The target is a globin from Sphingomonadales: MADPRSALIQARLERYVAERGDPAAAVLDRFFARYPEARANFARHSPGNPEKLETEMVGNTLYYVMTWFDSPVEARIYFDTSVPQHRVALDVPPDWYRAFIEVTLDEIEAAVPAEGAAEAAAWAEVREALVGLVERNRFV

The starting design is a 65-residue minibinder: SPKFTLIELAAEFKAFAEEKQEAVEEMFEELGGELSEEEKDAIRTELFQMLAAYNKEAFKEEKEQ

Co-folded model of the target and the binder:
């Protein structure tokens, strides 16, 4: 059962790919401008290949942006397990996890204007939903 | 040039995840009265935990094996 808002999210992401290609480098630039100290953390927890953890977090974020409207239970389960595990096992505080979501969405928004109010609203709903999933797990 | 962007990889995972969810729901229909709603929810949760674990591996850019 496909939510029509998923189609709006998908369409925006497809326009990003057509205009810019892969968002990963731009998203990571935004993230590390905000949290430069995180570079050392990712290098420590993925020695010799810090790109693995960085790429994983961007990809996971994009996946849940894409799937939120169609599979919100899946997203809740993922964030309910992943946010506490990253905090405990990888020293990734919830602020960095939240920032990955925010900078991913910010990069897409900056590069690809919304086409109409419905698309802008769907985008805002996903932002609120995913940030909320991080926040509900902040102290767990 | 790269084979797939992270956006394209995420879309492929969405399709894979949907296929697995559909297979599980079909199994529930075939076994219907043998499983309580609580048992179905436990299986759905297991599926989502497995997909979350697989998601972590799938954005690793194609390493030669």
């Amino acid at each position: 059962m496909a939510d029509p808002r998923s189609a709006l999210i998908q369409a925006r992401l497809e326009r990003y790919v057509a205009e810019r290609g892969d968002p990963a480098a731009a998203v990571l630039d935004r993230f590390f401008a905000r949290y430069p100290e995180a570079r050392a953390n990712f290098a420590r927890h993925s020695p010799g290949n810090p790109e693995k953890l960085e790429t994983e977090m961007v990809g996971n974020t994009l996946y849940y942006v894409m799937t939120w409207f169609d599979s919100p239970v899946e997203a809740r389960i993922y964030f309910d397990t992943s946010v506490p595990q990253h905090r405990v096992a990888l020293d990734v505080p919830p602020d960095w996890y939240r920032a990955f979501i925010e900078v991913t969405l910010d990069e897409i928004e900056a590069a690809v204007p919304a086409e109409g109010a419905a698309e802008a609203a769907a985008w805002a709903e996903v932002r609120e939903a995913l940030v909320g999933l991080v926040e509900r797990n902040r102290f767990v | 040039s790269p084979k797939f962007t992270l956006i394209e990889l995420a879309a492929e995972f969405k399709a894979f995840a949907e296929e697995k969810q559909e297979a599980v729901e079909e199994m529930f229909e075939e076994l219907g009265g043998e499983l309580s709603e609580e048992e179905k929810d436990a299986i759905r949760t297991e599926l989502f935990q497995m997909l979350a674990a697989y998601n972590k591996e799938a954005f690793k850019e194609e390493k030669e094996q």

The site is mostly helical. Target L13, Y16, V17, P23, L62 and M66 form a nonpolar patch, and the surrounding surface includes Y63, I77, Y78 and the charged D22, K52, E56, D70 and E74. The binder meets it with two helices and an N-terminal loop. All structures and binding outcomes here are computed predictions, not measurements.

## Mutant 1

Problem: The starting design is the first running best. What does I7->S, in binder helix 1, do to it?

Solution: Predicted binding is greatly reduced. Binder I7 nestles among target L13, Y16, V17, P23, L62 and M66, whereas the serine mutant cannot be placed reliably. A small polar side chain probably leaves this greasy patch unfilled.

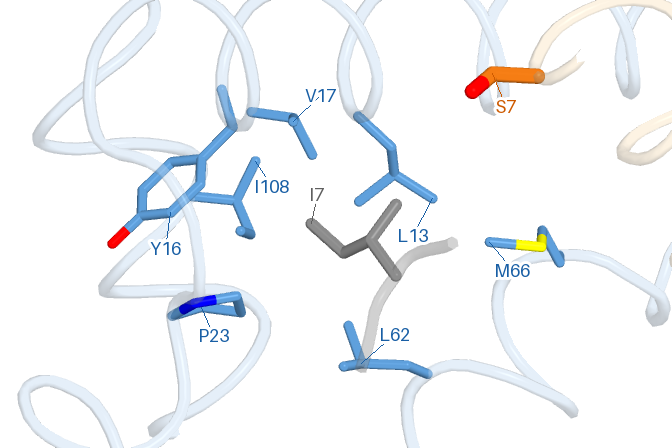
Binder I7->S, with the old side chain gray, the new one orange, and target residues including L13, Y16 and L62 blue. These views use one predicted model apiece and draw its polar contacts as dashes; the text counts only contacts that most of the models share.

## Mutant 2

Problem: How does F59->N, in helix 2, fare?

Solution: It is predicted to destabilize the complex severely. Binder F59 lies against target E56 and G59, and with asparagine no dependable arrangement emerges. Glycine leaves a helix surface exposed, which a broad ring probably covers better than a short amide.

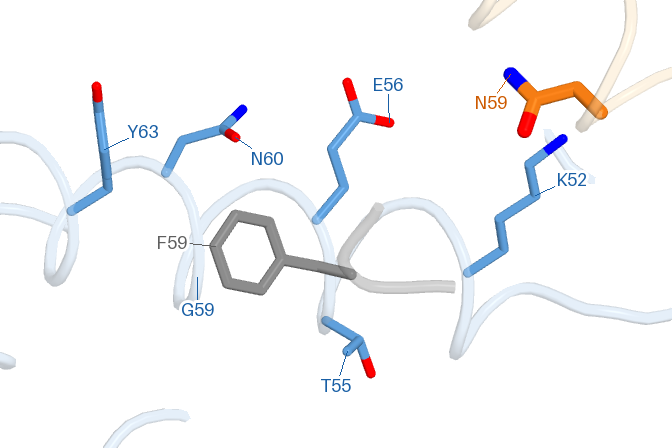
Binder F59->N beside target E56, G59 and N60.

## Mutant 3

Problem: What follows from pairing E8->N and K14->R in helix 1?

Solution: Predicted binding is much weaker. Binder E8 only grazes target V17, while K14 rests on target M66 and T67 and forms a salt bridge with D70. The mutant's placement is uncertain. Arginine keeps the charge and may fit poorly, but asparagine could also weaken the helix, so neither can be blamed alone.

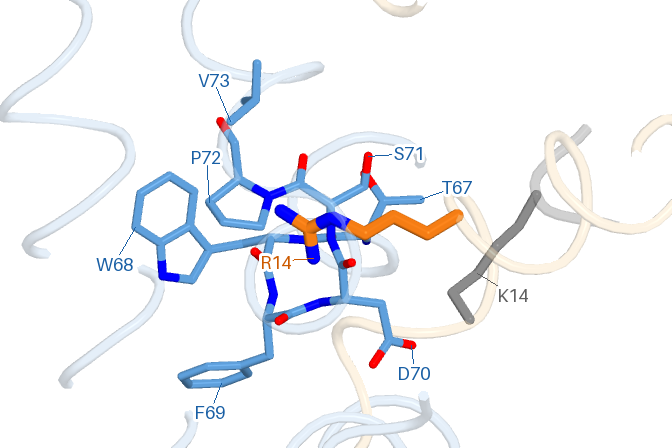
Binder K14->R near target T67, D70 and V73.

## Mutant 4

Problem: Does K60->Q, in helix 2, make a difference?

Solution: Predicted binding is essentially unchanged. Binder K60 touches the like-charged target K52. Glutamine keeps that contact without the charge and hydrogen-bonds to target E56. Elsewhere, binder N55 gains target Y64, and binder L6 no longer nestles against target D22. These shifts may offset one another, and lysine stays.

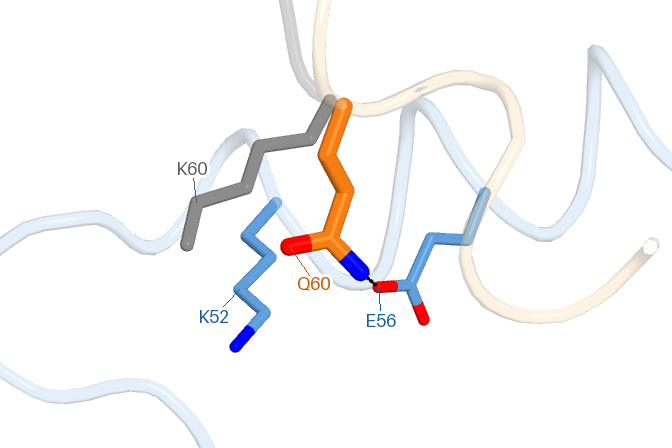
Binder K60->Q with target K52 and E56.

## Mutant 5

Problem: What is the effect of A10->W in helix 1?

Solution: Predicted binding is sharply reduced. The methyl group of binder A10 tucks against target L62, Y63 and M66, and the tryptophan mutant finds no convincing fit. There is probably too little room for a large ring.

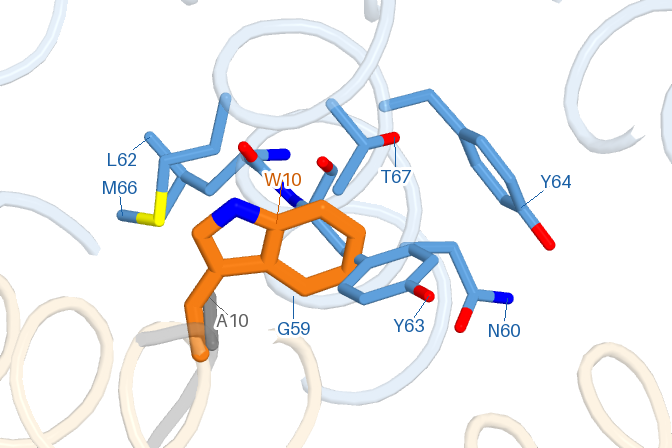
Binder A10->W among target L62, Y63 and M66.

## Mutant 6

Problem: How does K63->A, late in helix 2, compare with the running best?

Solution: Predicted binding is much stronger, and this mutant becomes the running best. Binder K63 has no consistent partner, but alanine sits against target E51, K52 and T55. Binder E64 also reaches target K52, although binder A52 and N55 lose target Y78 and Y63, respectively. Removing a long, positive side chain near target K52 plausibly lets the helix end settle closer.

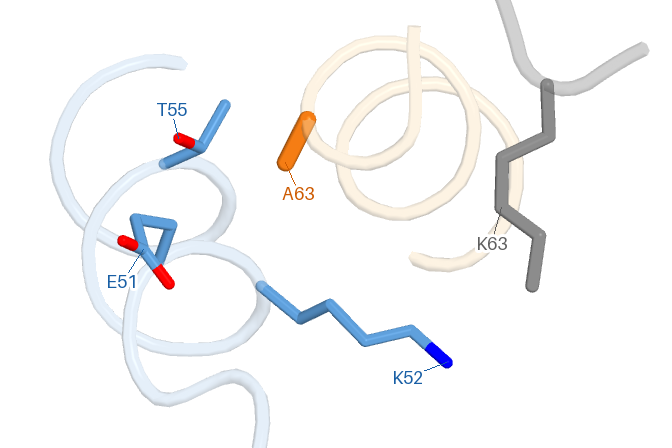
Binder K63->A beside target E51, K52 and T55.

## Mutant 7

Problem: With binder A63 in place, what does K60->Q do?

Solution: It leaves predicted binding about the same and is not kept. Both side chains touch target K52, and glutamine again adds a hydrogen bond to target E56. That bond may be worth little more than the bonds to water it displaces.

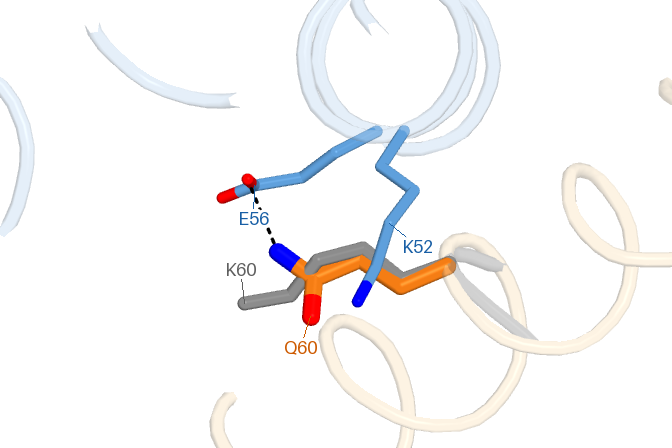
Binder K60->Q near target K52 and E56.

## Mutant 8

Problem: What happens when E8->F in helix 1 joins K56->H in helix 2?

Solution: The pair is predicted to destabilize the complex greatly. Binder E8 merely brushes target V17, but binder K56 lies against target E56 in a salt bridge. The mutant has no trustworthy placement. Shorter, mostly neutral histidine would probably lose that bridge, though the phenylalanine may also contribute.

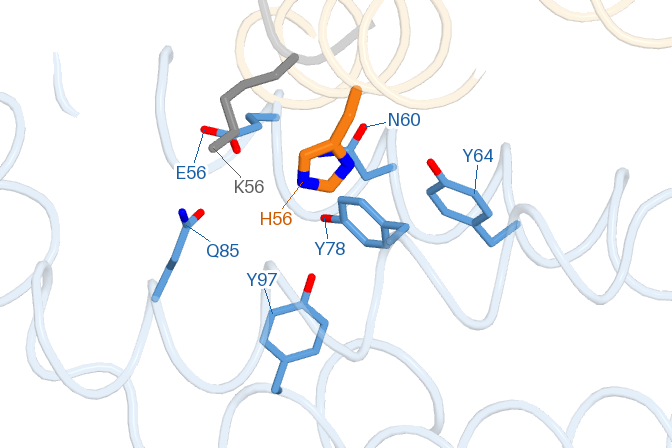
Binder K56->H near target E56, N60 and Y78.

## Mutant 9

Problem: What comes of F13->L in helix 1?

Solution: Predicted binding is improved, giving a new running best. Leucine contacts target Y63, as phenylalanine does. Binder N55 regains that same tyrosine, while binder A63 loses target E51. The smaller nonpolar side chain may let both helices fit around the tyrosine more comfortably.

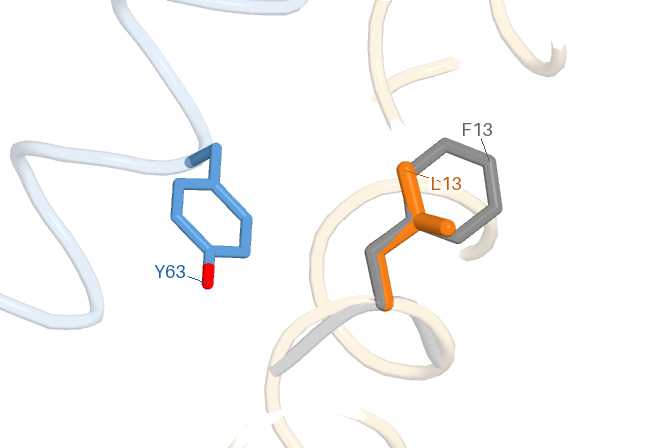
Binder F13->L beside target Y63.

## Mutant 10

Problem: How does the running best respond to K14->T in helix 1?

Solution: Predicted binding is far weaker. Threonine still touches target T67, but lacks the lysine's contact with target M66 and its salt bridge to D70. Both reach and positive charge seem useful here.

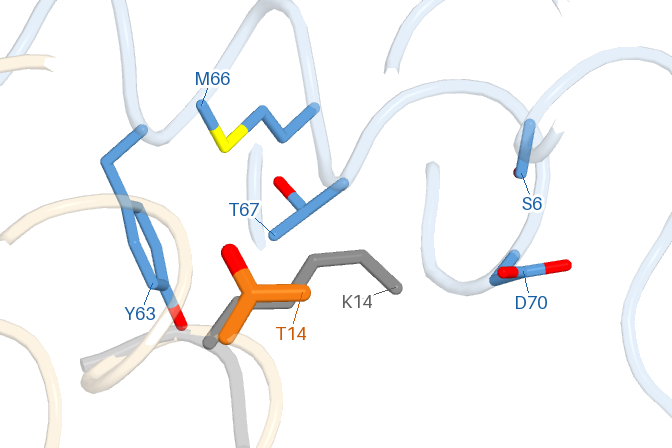
Binder K14->T with target M66, T67 and D70.

## Mutant 11

Problem: What does T45->W, in helix 2, change?

Solution: Predicted binding is about unchanged, so threonine stays. Either side chain touches target I77, and the large ring finds no further partner. This position appears to tolerate bulk without rewarding it.

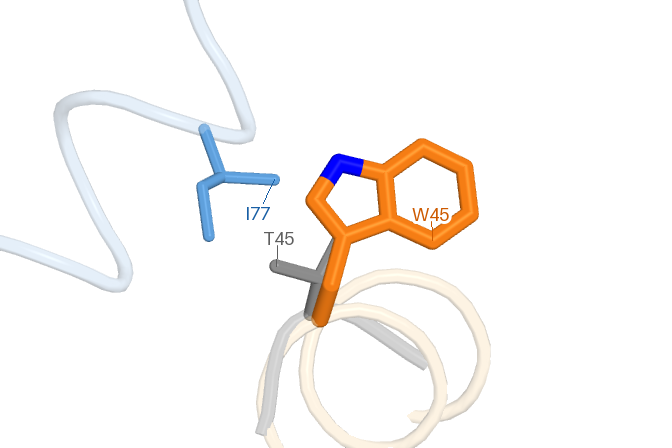
Binder T45->W beside target I77.

## Mutant 12

Problem: Where does L13->H, in helix 1, leave the design?

Solution: Predicted binding is reduced. Histidine keeps the leucine's contact with target Y63, and binder K60 gains target E56, so the contacts alone do not explain the loss. A polar ring may be a poorer neighbor for tyrosine than leucine is.

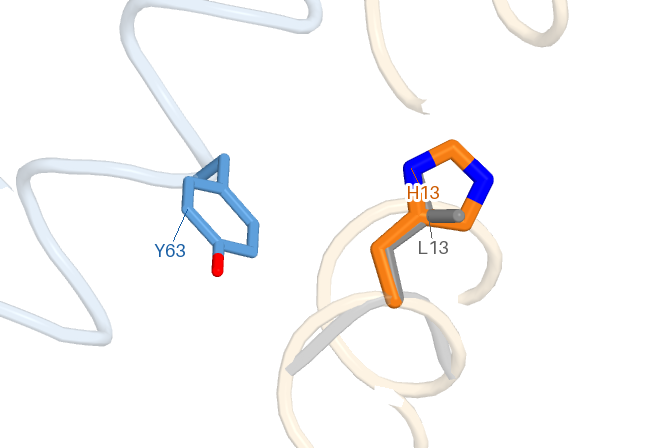
Binder L13->H next to target Y63.

## Mutant 13

Problem: What results from combining T45->M and F59->D in helix 2?

Solution: Predicted binding is much weaker. In the running best, binder T45 touches target I77, and binder F59 covers target G59 and N60. The mutant cannot be positioned with confidence. Aspartate is the likelier cause, since it removes the ring and brings negative charge near target E56, but neither replacement is tested alone.

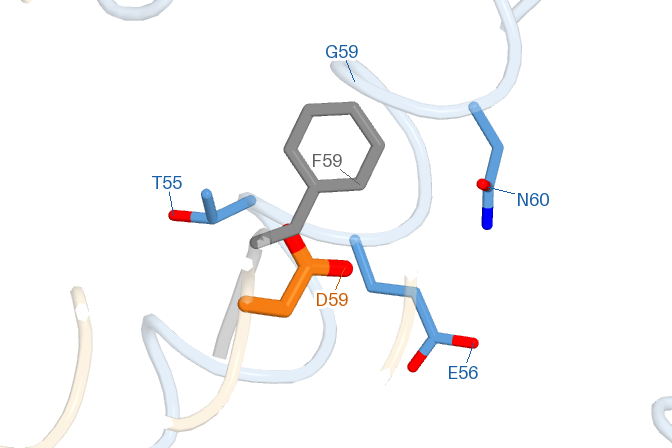
Binder F59->D with target E56, G59 and N60.

## Mutant 14

Problem: How do A10->M in helix 1 and K60->L in helix 2 fare together?

Solution: They are predicted to destabilize the complex strongly. Binder A10 fits against target L62, Y63 and M66, whereas binder K60 now only skims target K52. The mutant's contacts are unreliable. Crowding at binder position 10 would agree with the tryptophan result, although a role for leucine cannot be excluded.

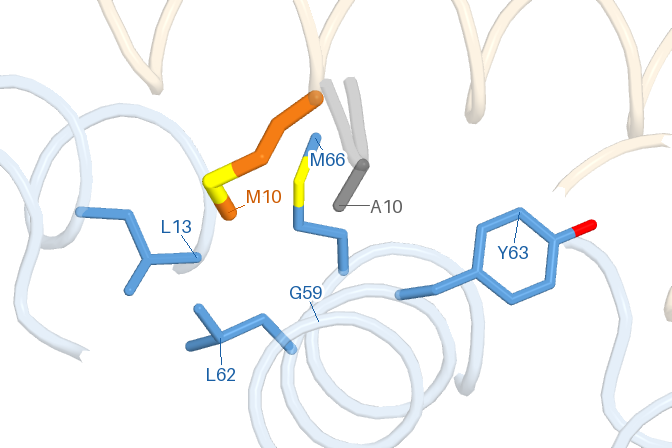
Binder A10->M among target L62, Y63 and M66.

## Mutant 15

Problem: What happens with F4->P in the N-terminal loop and E62->W in helix 2?

Solution: Predicted binding is stronger, and both replacements enter the running best. Binder F4 grazes target D22, and proline has no lasting contact. Binder E62 has no regular partner, but tryptophan leans on target D22 and T55, while binder L6 loses its packing against target D22 and A24. The new ring plausibly supplies the gain, though proline could help by stiffening the loop.

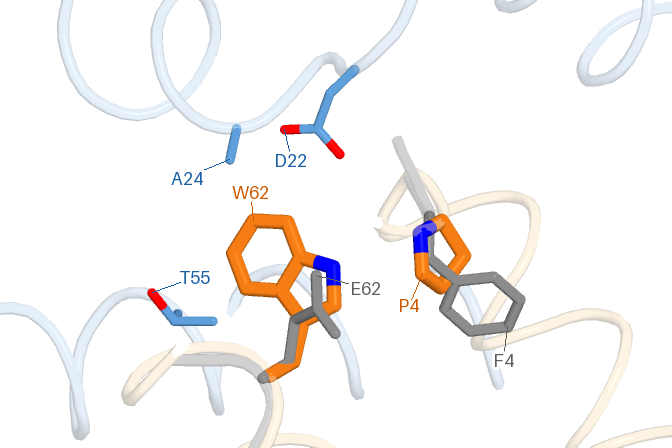
Binder E62->W and F4->P with target D22, A24 and T55.

## Mutant 16

Problem: What is the effect of A52->Y in helix 2?

Solution: Predicted binding is effectively unchanged, and alanine stays. Tyrosine preserves the contact with target Y78 and adds a hydrogen bond to target E56. As at binder position 60, a new bond to this glutamate brings no clear benefit.

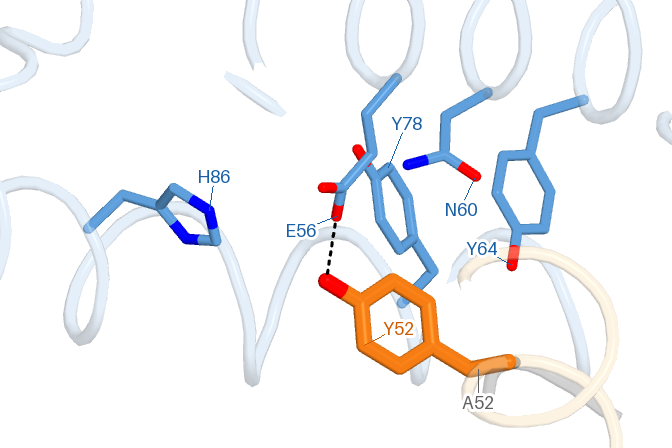
Binder A52->Y near target E56 and Y78.

## What this target wants

The overall best is mutant 15, which carries F4->P, F13->L, E62->W and K63->A. Its predicted binding is far stronger than that of the starting design, and its interface is modelled with confidence.

Its sequence is: SPKPTLIELAAELKAFAEEKQEAVEEMFEELGGELSEEEKDAIRTELFQMLAAYNKEAFKEWAEQ

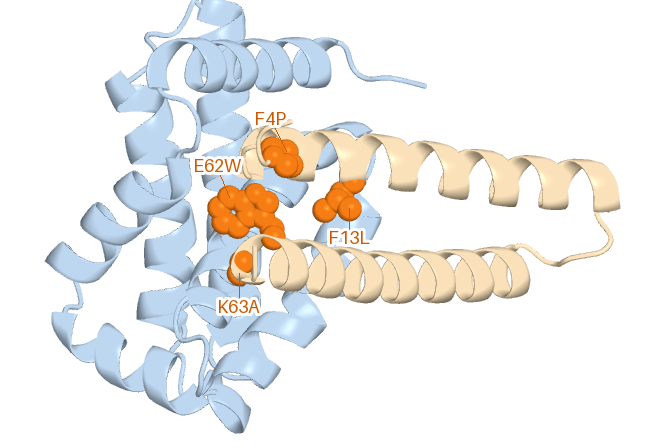
The whole final complex, with the target pale blue, the binder pale orange and side chains that differ from the start as orange spheres.

The predictions favor a closely fitted nonpolar core: binder I7 in the patch around target Y16 and L62, a small A10 against target L62, Y63 and M66, and aromatic F59 over target G59. Beside target Y63, leucine suits binder position 13 better than phenylalanine or histidine. Near target T55, they favor alanine over lysine at binder position 63, and W62 when paired with P4.

They also favor keeping binder K14, although its salt bridge to target D70 is absent from the final model, where its contacts with target M66 and T67 persist. Binder K56 beside target E56 seems worth keeping too, on the evidence of a paired replacement only.

The changes to avoid are small polar side chains at binder positions 7 and 59, bulk at 10, and shortening at 14. Extra bulk at binder position 45, or a new hydrogen bond from 52 or 60, leaves predicted binding about unchanged.